Researcher: A glutamate on one of the target's helices meets both an arginine and a tyrosine of the starting antibody Fv. The target is UPF0102 protein AUK58_02385, from Candidatus Moranbacteria.

Target sequence: MAKFFVQSLVGSLGEEIGCRYLREKGYKILTTNYCNTLGRRLGEIDIVAEKKKEIVFVEVKTRLGKKEDVIVPEANITKAKLHKLERIASCYLREKNCQTRTYYFDALAIIYDADIKKAFVRHLDHIFL

Starting Fv: VH: QVQLVESGPGLVQPSQSLSITCTVSGFPLDDFNFHWVRQSPGKGLEWLGVIRLYGLIQYNAAFISRLSITKDNSKSQVFFKMNSLQPNDTAVYYCDRREYNYPQGEYWGQGTLVTVSA VL: DVLMTQSPLSLPVSLGDQASISCRSSQTLSRSNSNNVLEWYLQKPGQSPKLLIYKTSNLFYGVPDRFSGSGSGTDFTLKISRVEAEDLGVYYCFQRSLASRTFGGGTKLEIK

Computed backbone of the complex, before any changes:
């Protein structure tokens, strides 16, 4: 019971931390946990945000740990994950009639230290150009 | 063996449309992004746009009003269309396949010269 | 749009010389230090451009290690430690850090 709640709280906490981080950096959050609304479910985008009229599709990876555990290289995002993100982003842009908008893919790597109740965020911007 | 071959009209009259086909062989089309680039003596190399593996498109803002990029995976072809050509659109036009991740890098076609008569 | 300014426009060398080519962007190319997506290309007459360096400093497959790339922010450099005849041609920088991708104007590496 407690183990499942902790895992659920880490996932939800990571998304909330990600949204707060992005807002502090001047982004507007457009939606969270976006799924395509037509056809077969193709996957999910953790956060869709906007800054300076540019759309940003954000993948959030959150783990419990210490500050020194912050993931540095973006190379941990797999080709299969990239394909899923591209497919879902295409659906979002079509559904919102935003196909001519500038867009980017970003990643947030978050380490949450449960002992001191602090989050450490690494923002990898423009990762799939 | 990977090959990209651009096929275009050669000569175009002013104000008319340009259509170029990039025919691809040696790999499945649907795993890669395709970019269009042109090169002219006056402007050098210019990036024109990209069509991504699931149909996402980005255009160079200077060309967005007159440019259309599409593809047909079943024909292994990428299509480039540009409207309202003027003499300063005279250039060699390239299609360019890019690997989603490095390491395989990119492949350029040989280019096709398009001349817009003065 | 981001402007990419190369210097010099022409670089005369003798074989065996070290060569250095500069590329400056009109704005910072990456918000994170790990994602500088500046590329260098070599184009020989009658050929399409060939990729030499990606992500500022990584050699593409088959590129000799006499080539190196460096830089950050707005200032980027390509170096050739010992120029060989096969290195002659026009070098272009290219930024992919922003959705609007831009080439530099080119630098012609040629024999004195």
């Amino acid at each position: 019971m407690a183990k499942f709640f902790v895992q659920s709280l880490v996932g939800s906490l990571g998304e909330e931390i990600g949204c707060r981080y992005l807002r502090e950096k001047g982004y507007k959050i457009l939606t969270t946990n976006y799924c395509n609304t037509l056809g077969r479910r193709l996957g999910e985008i953790d956060i869709v945000a906007e800054k300076k009229k540019e759309i940003v599709f954000v993948e959030v990876k959150t783990r419990l740990g210490k500050k020194e555990d912050v993931i540095v290289p973006e190379a941990n995002i797999t080709k299969a994950k990239l394909h899923k993100l591209e497919r879902i982003a295409s659906c979002y842009l079509r559904e919102k009639n935003c196909q001519t908008r500038t867009y980017y893919f970003d990643a947030l790597a978050i380490i949450y230290d449960a002992d001191i109740k602090k989050a450490f965020v690494r923002h990898l911007d423009h990762i799939f150009l | 063996q990977v090959q990209l071959v651009e096929s275009g009209p050669g000569l175009v009259q002013p104000s008319q449309s340009l259509s170029i086909t990039c025919t691809v062989s040696g790999f499945p089309l649907d795993d890669f992004n395709f970019h269009w680039v042109r090169q002219s003596p006056g402007k050098g190399l210019e990036w024109l746009g990209v069509i991504r593996l699931y149909g996402l498109i980005q255009y160079n803002a200077a060309f967005i009003s007159r440019l259309s990029i599409t593809k047909d995976n079943s024909k292994s072809q990428v299509f480039f269309k540009m409207n309202s050509l003027q003499p300063n659109d005279t250039a060699v036009y390239y299609c360019d396949r890019r690997e989603y991740n490095y390491p395989q890098g990119e492949y350029w076609g040989q280019g096709t010269l398009v001349t817009v008569s003065a | 749009d981001v402007l990419m300014t190369q210097s010099p426009l022409s670089l005369p060398v003798s074989l065996g010389d070290q060569a250095s080519i500069s590329c400056r962007s009109s704005q910072t190319l990456s918000r994170s230090n790990s994602n500088n997506v500046l590329e260098w290309y070599l184009q020989k007459p009658g050929q399409s451009p060939k990729l030499l360096i990606y992500k500022t400093s990584n050699l593409f497959y088959g590129v000799p290690d006499r080539f190196s790339g460096s830089g950050s922010g707005t200032d980027f450099t390509l170096k050739i430690s010992r120029v060989e005849a096969e290195d002659l041609g026009v070098y272009y920088c290219f930024q992919r850090s922003l959705a609007s991708r831009t080439f530099g104007g080119g630098t012609k590496l040629e024999i004195k």

Modeller: That glutamate is E86. All structures and binding outcomes here are computed, not measured. Numbering runs sequentially along each chain. Binder residues carry HC or LC, for heavy or light chain, and the rest are the target's.

Researcher: A candidate with HC L56I, LC K55D and LC R96Q binds about as well as the start. True or false?

Modeller: False, predicted binding is far worse. HC L56 in CDR-H2 rests on A89, S90 and Y103, LC R96 in CDR-L3 hydrogen-bonds to the L129 backbone, and LC K55 has no lasting contact. The candidate has no reliable placement, so the cause is unclear.

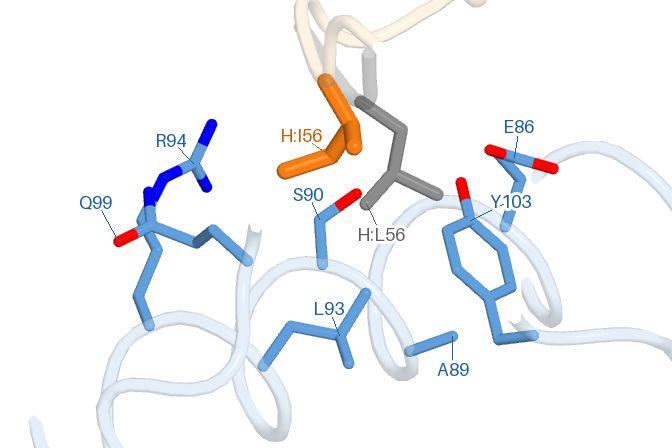
HC L56I near target A89, S90 and Y103, with the old side chain gray, the new orange and the target blue. In every panel, a dashed line is a polar contact in that particular model; the text follows the consensus of the predictions, so the two can differ.

Researcher: Would HC D31E, HC R52L and LC S97Y loosen the grip?

Modeller: No, the predicted grip tightens, and this becomes the best design so far. HC L52 gives up arginine's salt bridge to E86 and hydrogen bonds to Y103 and F128, and packs against E86 and L129. The backbone of HC 54 to 56 now bonds to E86, perhaps replacing arginine as its polar partner. LC Y97 keeps the backbone bond to H126, adds packing there and bonds to D125. HC E31 makes no stable contact. No substitution can take sole credit.

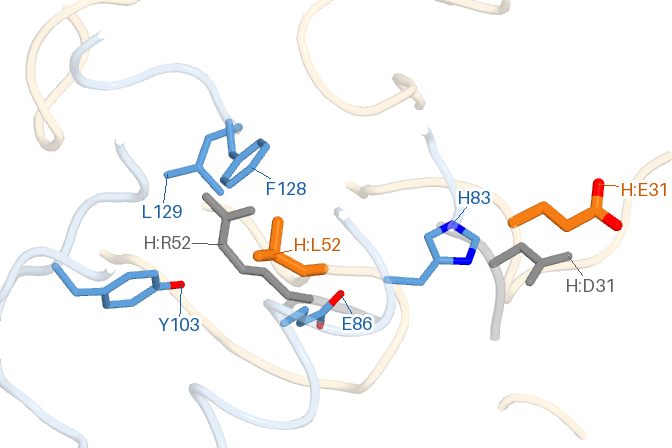
HC R52L and HC D31E with target H83, E86, Y103, F128 and L129.

Researcher: Is the target held less tightly after LC R31S?

Modeller: No, about equally tightly in the prediction, so it isn't kept. This CDR-L1 arginine only grazes D125, so serine's lack of contact probably costs little.

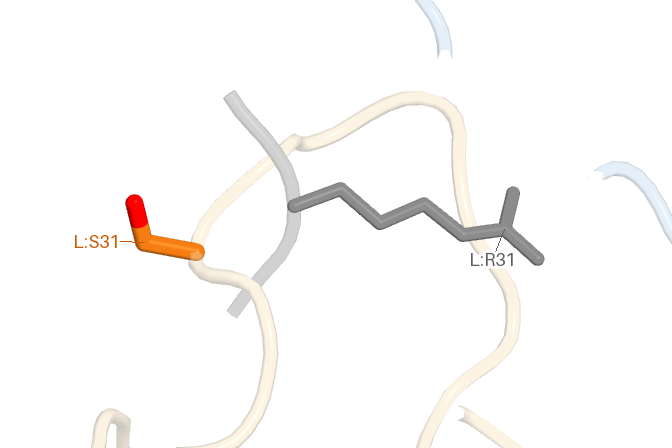
LC R31S, with the old binder laid onto the new pose and no target residue close enough to draw.

Researcher: True or false: HC L56I, LC R31P and LC N33S weaken binding.

Modeller: True in the model, so they are dropped. HC I56 reaches L93 but loses leucine's contact with F105 and backbone bond to E86, as HC G55 loses its own E86 bond. Branching near the backbone may disturb this loop. But LC S33 also loses a backbone bond to R122, and LC P31 makes no lasting contact, so the cause may be shared.

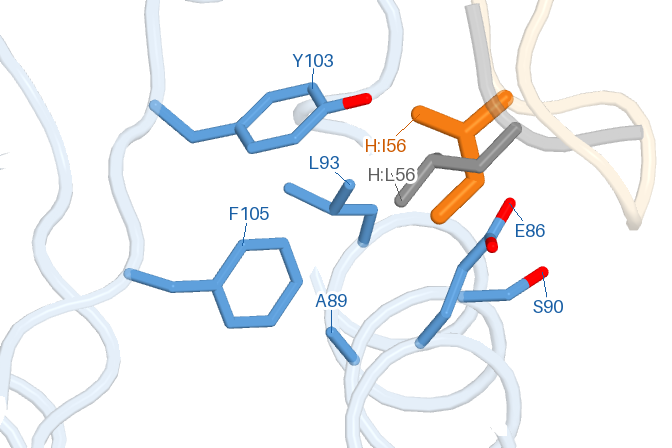
HC L56I among target E86, S90, L93, Y103 and F105.

Researcher: Do HC L53Y, LC R31L and LC Y97R leave binding about equal?

Modeller: No, it is predicted to be far worse. They replace the leucine against H83, the arginine near D125 and the tyrosine on D125 and H126. No dependable pose emerges to show which matters.

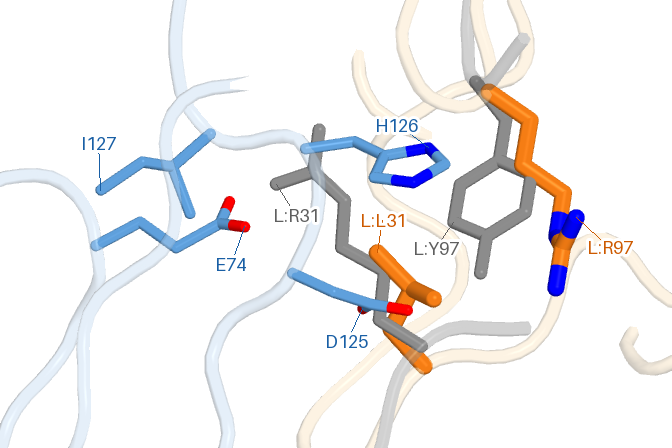
LC Y97R and LC R31L near target D125 and H126, with the variant laid onto the earlier design's pose.

Researcher: Would the Fv lose grip with HC L53F, HC Y100W and LC Y97L?

Modeller: Yes, by a large predicted margin. HC Y100 in CDR-H3 lies against L82 and H83 and hydrogen-bonds to E86. Larger rings at HC 53 and 100 might crowd that helix, and leucine cannot make LC Y97's bond to D125. With the pose uncertain, these are guesses.

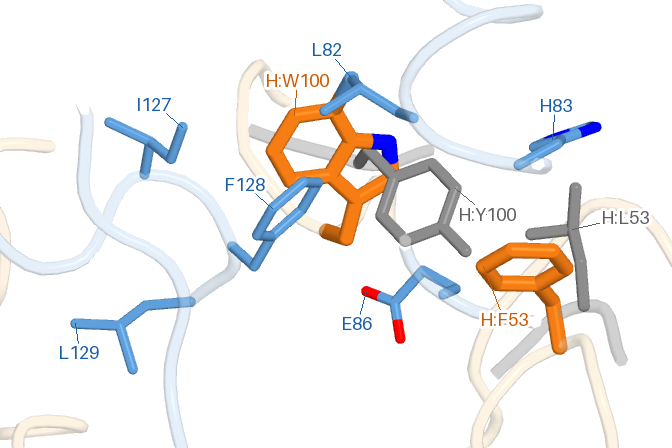
HC Y100W and HC L53F near target L82, H83 and E86.

Researcher: Is binding less tight after HC L52K, LC R31K and LC R101L?

Modeller: Yes, the model has it weaker. HC K52 restores a salt bridge to E86, LC L101 settles on F128, and LC K31 has no regular partner. The pose shifts, gaining F128 packing but losing HC L53's contact with H83 and HC Y54's with E86. The salt bridge apparently doesn't make up for that.

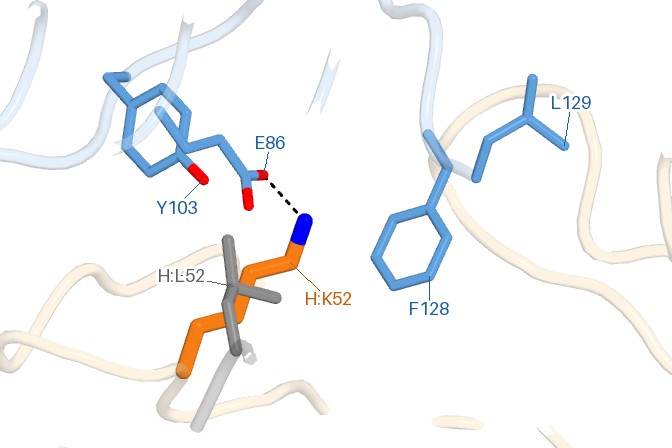
HC L52K with target E86, Y103, F128 and L129.

Researcher: True or false: HC Y100F, LC S32A and LC Y97W make a weaker binder.

Modeller: True, far weaker by prediction. HC F100, lacking the hydroxyl, leaves H83 and E86 for T78 and K79, keeping L82. LC W97 still packs but no longer bonds to D125. LC A32 touches H123, and LC K55 gains a salt bridge to E74. The lost hydroxyls are plausible causes, though neither is isolated.

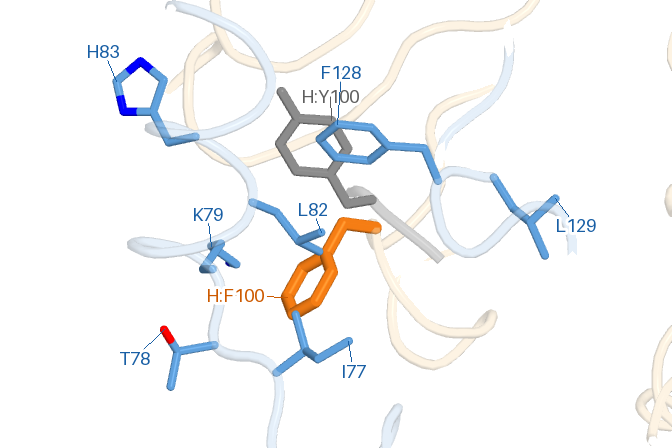
HC Y100F near target T78, K79, L82 and H83.

Researcher: HC L52H alone binds about like the best design so far. True?

Modeller: False, it is expected to bind far worse. Leucine fits against E86 and L129, while histidine yields no trustworthy pose. A rigid, polar ring may not suit that space.

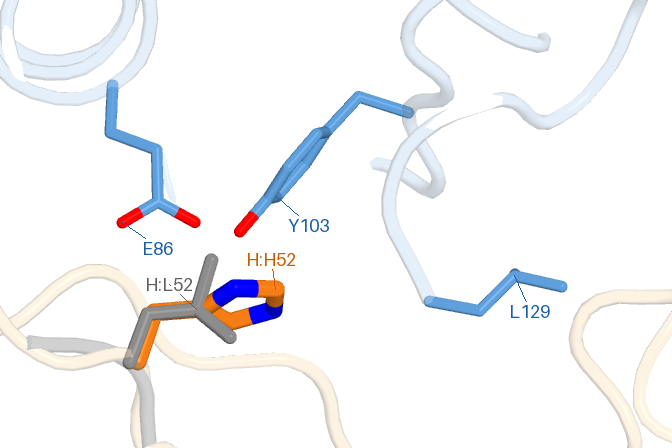
HC L52H near target E86, Y103 and L129.

Researcher: Would HC Y54A cost grip?

Modeller: No, predicted grip improves, making this the best design so far. Alanine loses tyrosine's contact with R87 but keeps H83, E86 and the backbone bond to E86. HC L56 and HC Y100 lose their E86 bonds, and the latter also leaves H83. These losses don't explain the gain, though a small side chain may seat the loop more easily.

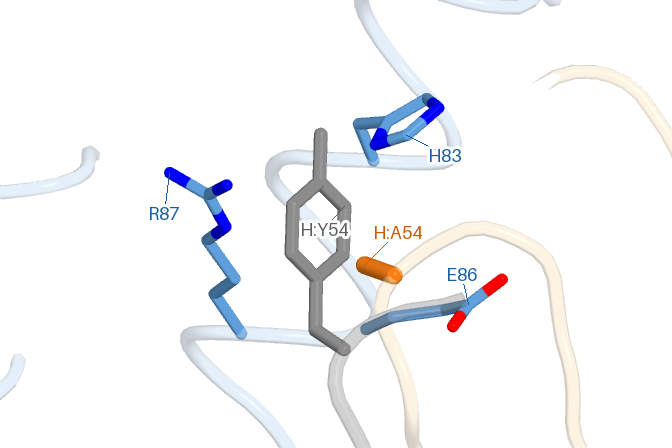
HC Y54A beside target H83, E86 and R87.

Researcher: Do HC N33S, HC L53I and LC R31K loosen the hold?

Modeller: No, the computed hold is about the same, and they aren't kept. HC I53 retains leucine's contacts and adds K79, while HC S33 loses a faint touch on F128. LC K31 lacks the salt bridge that arginine makes to D125 in this background, but LC N35 gains a bond to that residue's backbone.

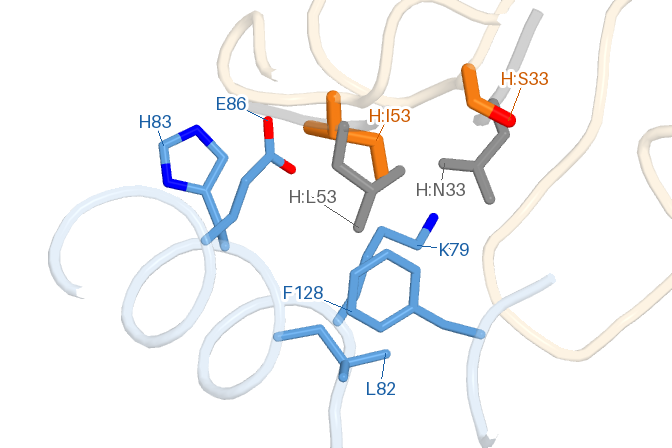
HC L53I and HC N33S near target K79, H83, E86 and F128.

Researcher: True or false: LC A99I weakens binding.

Modeller: False, predicted binding barely shifts, so alanine stays. Isoleucine keeps the packing and backbone bond with Y104 and reaches T102, but HC Q58 loses its bond to the Y103 backbone. The two may offset each other.

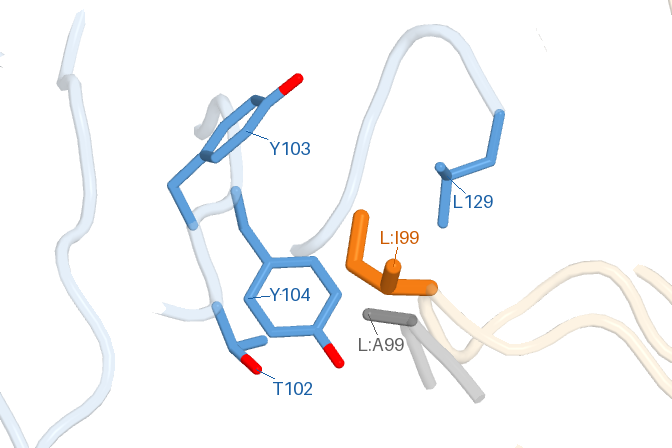
LC A99I beside target T102, Y103 and Y104.

Researcher: With HC L52I, HC L53F and LC R96K, is binding about equal?

Modeller: No, the prediction is far worse. HC I52 still touches E86, and LC K96 keeps the bond to L129 but not the packing. HC F53 stays on H83 but loses the backbone bond to E86, and HC A54 comes off H83. The ring may be displacing the loop.

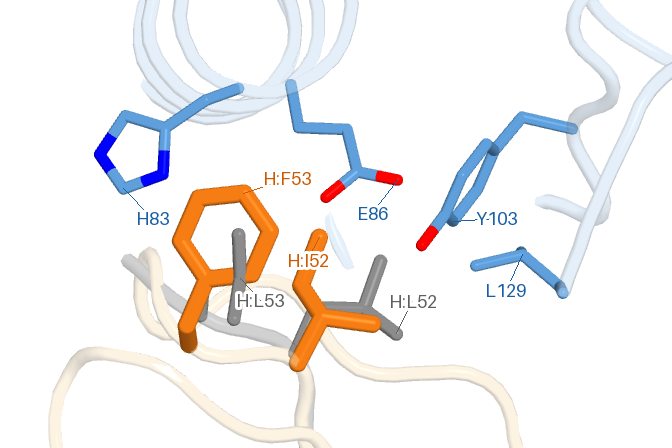
HC L53F and HC L52I near target H83 and E86, with the old binder laid onto the new pose.

Researcher: Would LC R31K alone loosen the grip?

Modeller: No, the modelled grip is about unchanged, so arginine stays. Lysine merely brushes D125, suggesting the salt bridge adds little.

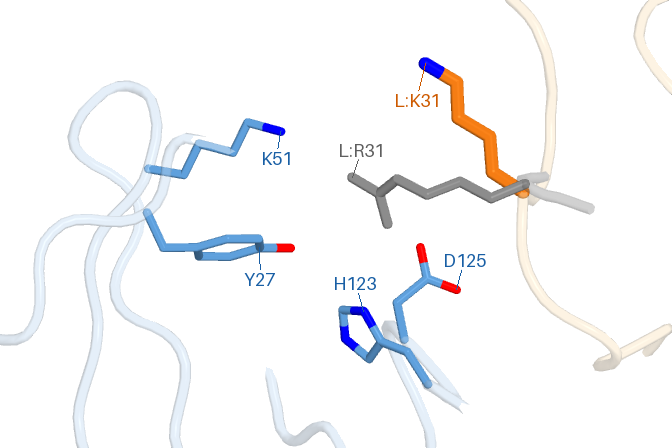
LC R31K near target K51, H123 and D125.

Researcher: Which design is best overall, and what does this target want?

Modeller: The one with HC D31E, HC R52L, HC Y54A and LC S97Y, predicted to bind far better than the start.

Final Fv: VH: QVQLVESGPGLVQPSQSLSITCTVSGFPLDEFNFHWVRQSPGKGLEWLGVILLAGLIQYNAAFISRLSITKDNSKSQVFFKMNSLQPNDTAVYYCDRREYNYPQGEYWGQGTLVTVSA VL: DVLMTQSPLSLPVSLGDQASISCRSSQTLSRSNSNNVLEWYLQKPGQSPKLLIYKTSNLFYGVPDRFSGSGSGTDFTLKISRVEAEDLGVYYCFQRYLASRTFGGGTKLEIK

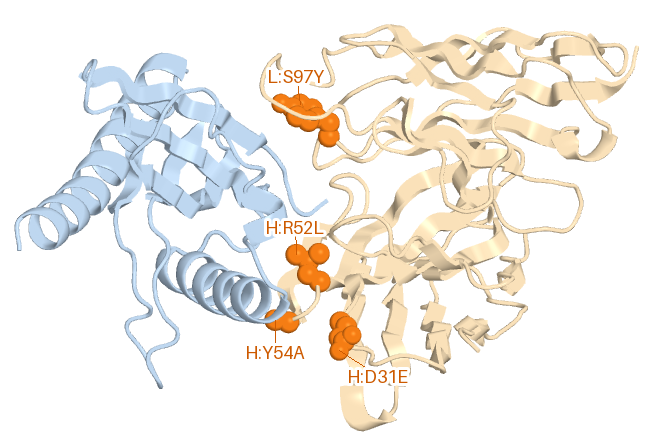
The final complex, target pale blue and binder pale orange, with side chains that differ from the start as orange spheres.

Modeller: The predictions favor a compact CDR-H2 against H83 and E86, offering backbone hydrogen bonds to the glutamate. That means leucine at HC 52 and 56, leucine or isoleucine at HC 53, and alanine at HC 54. They favor tyrosine at HC 100, now on K79, L82 and F128 and bonded to the I77 backbone, and at LC 97, on D125 and H126. Acidic HC E31 and HC E99 pair with K79, while HC I57, HC Q58, LC R96 and LC A99 hydrogen-bond along Y103, Y104 and L129. LC 31 tolerates serine or lysine, and LC 99 isoleucine.

They disfavor histidine at HC 52. Lysine or isoleucine there, rings at HC 53, isoleucine at HC 56 and replacing either tyrosine also look risky, though these appear only alongside other substitutions.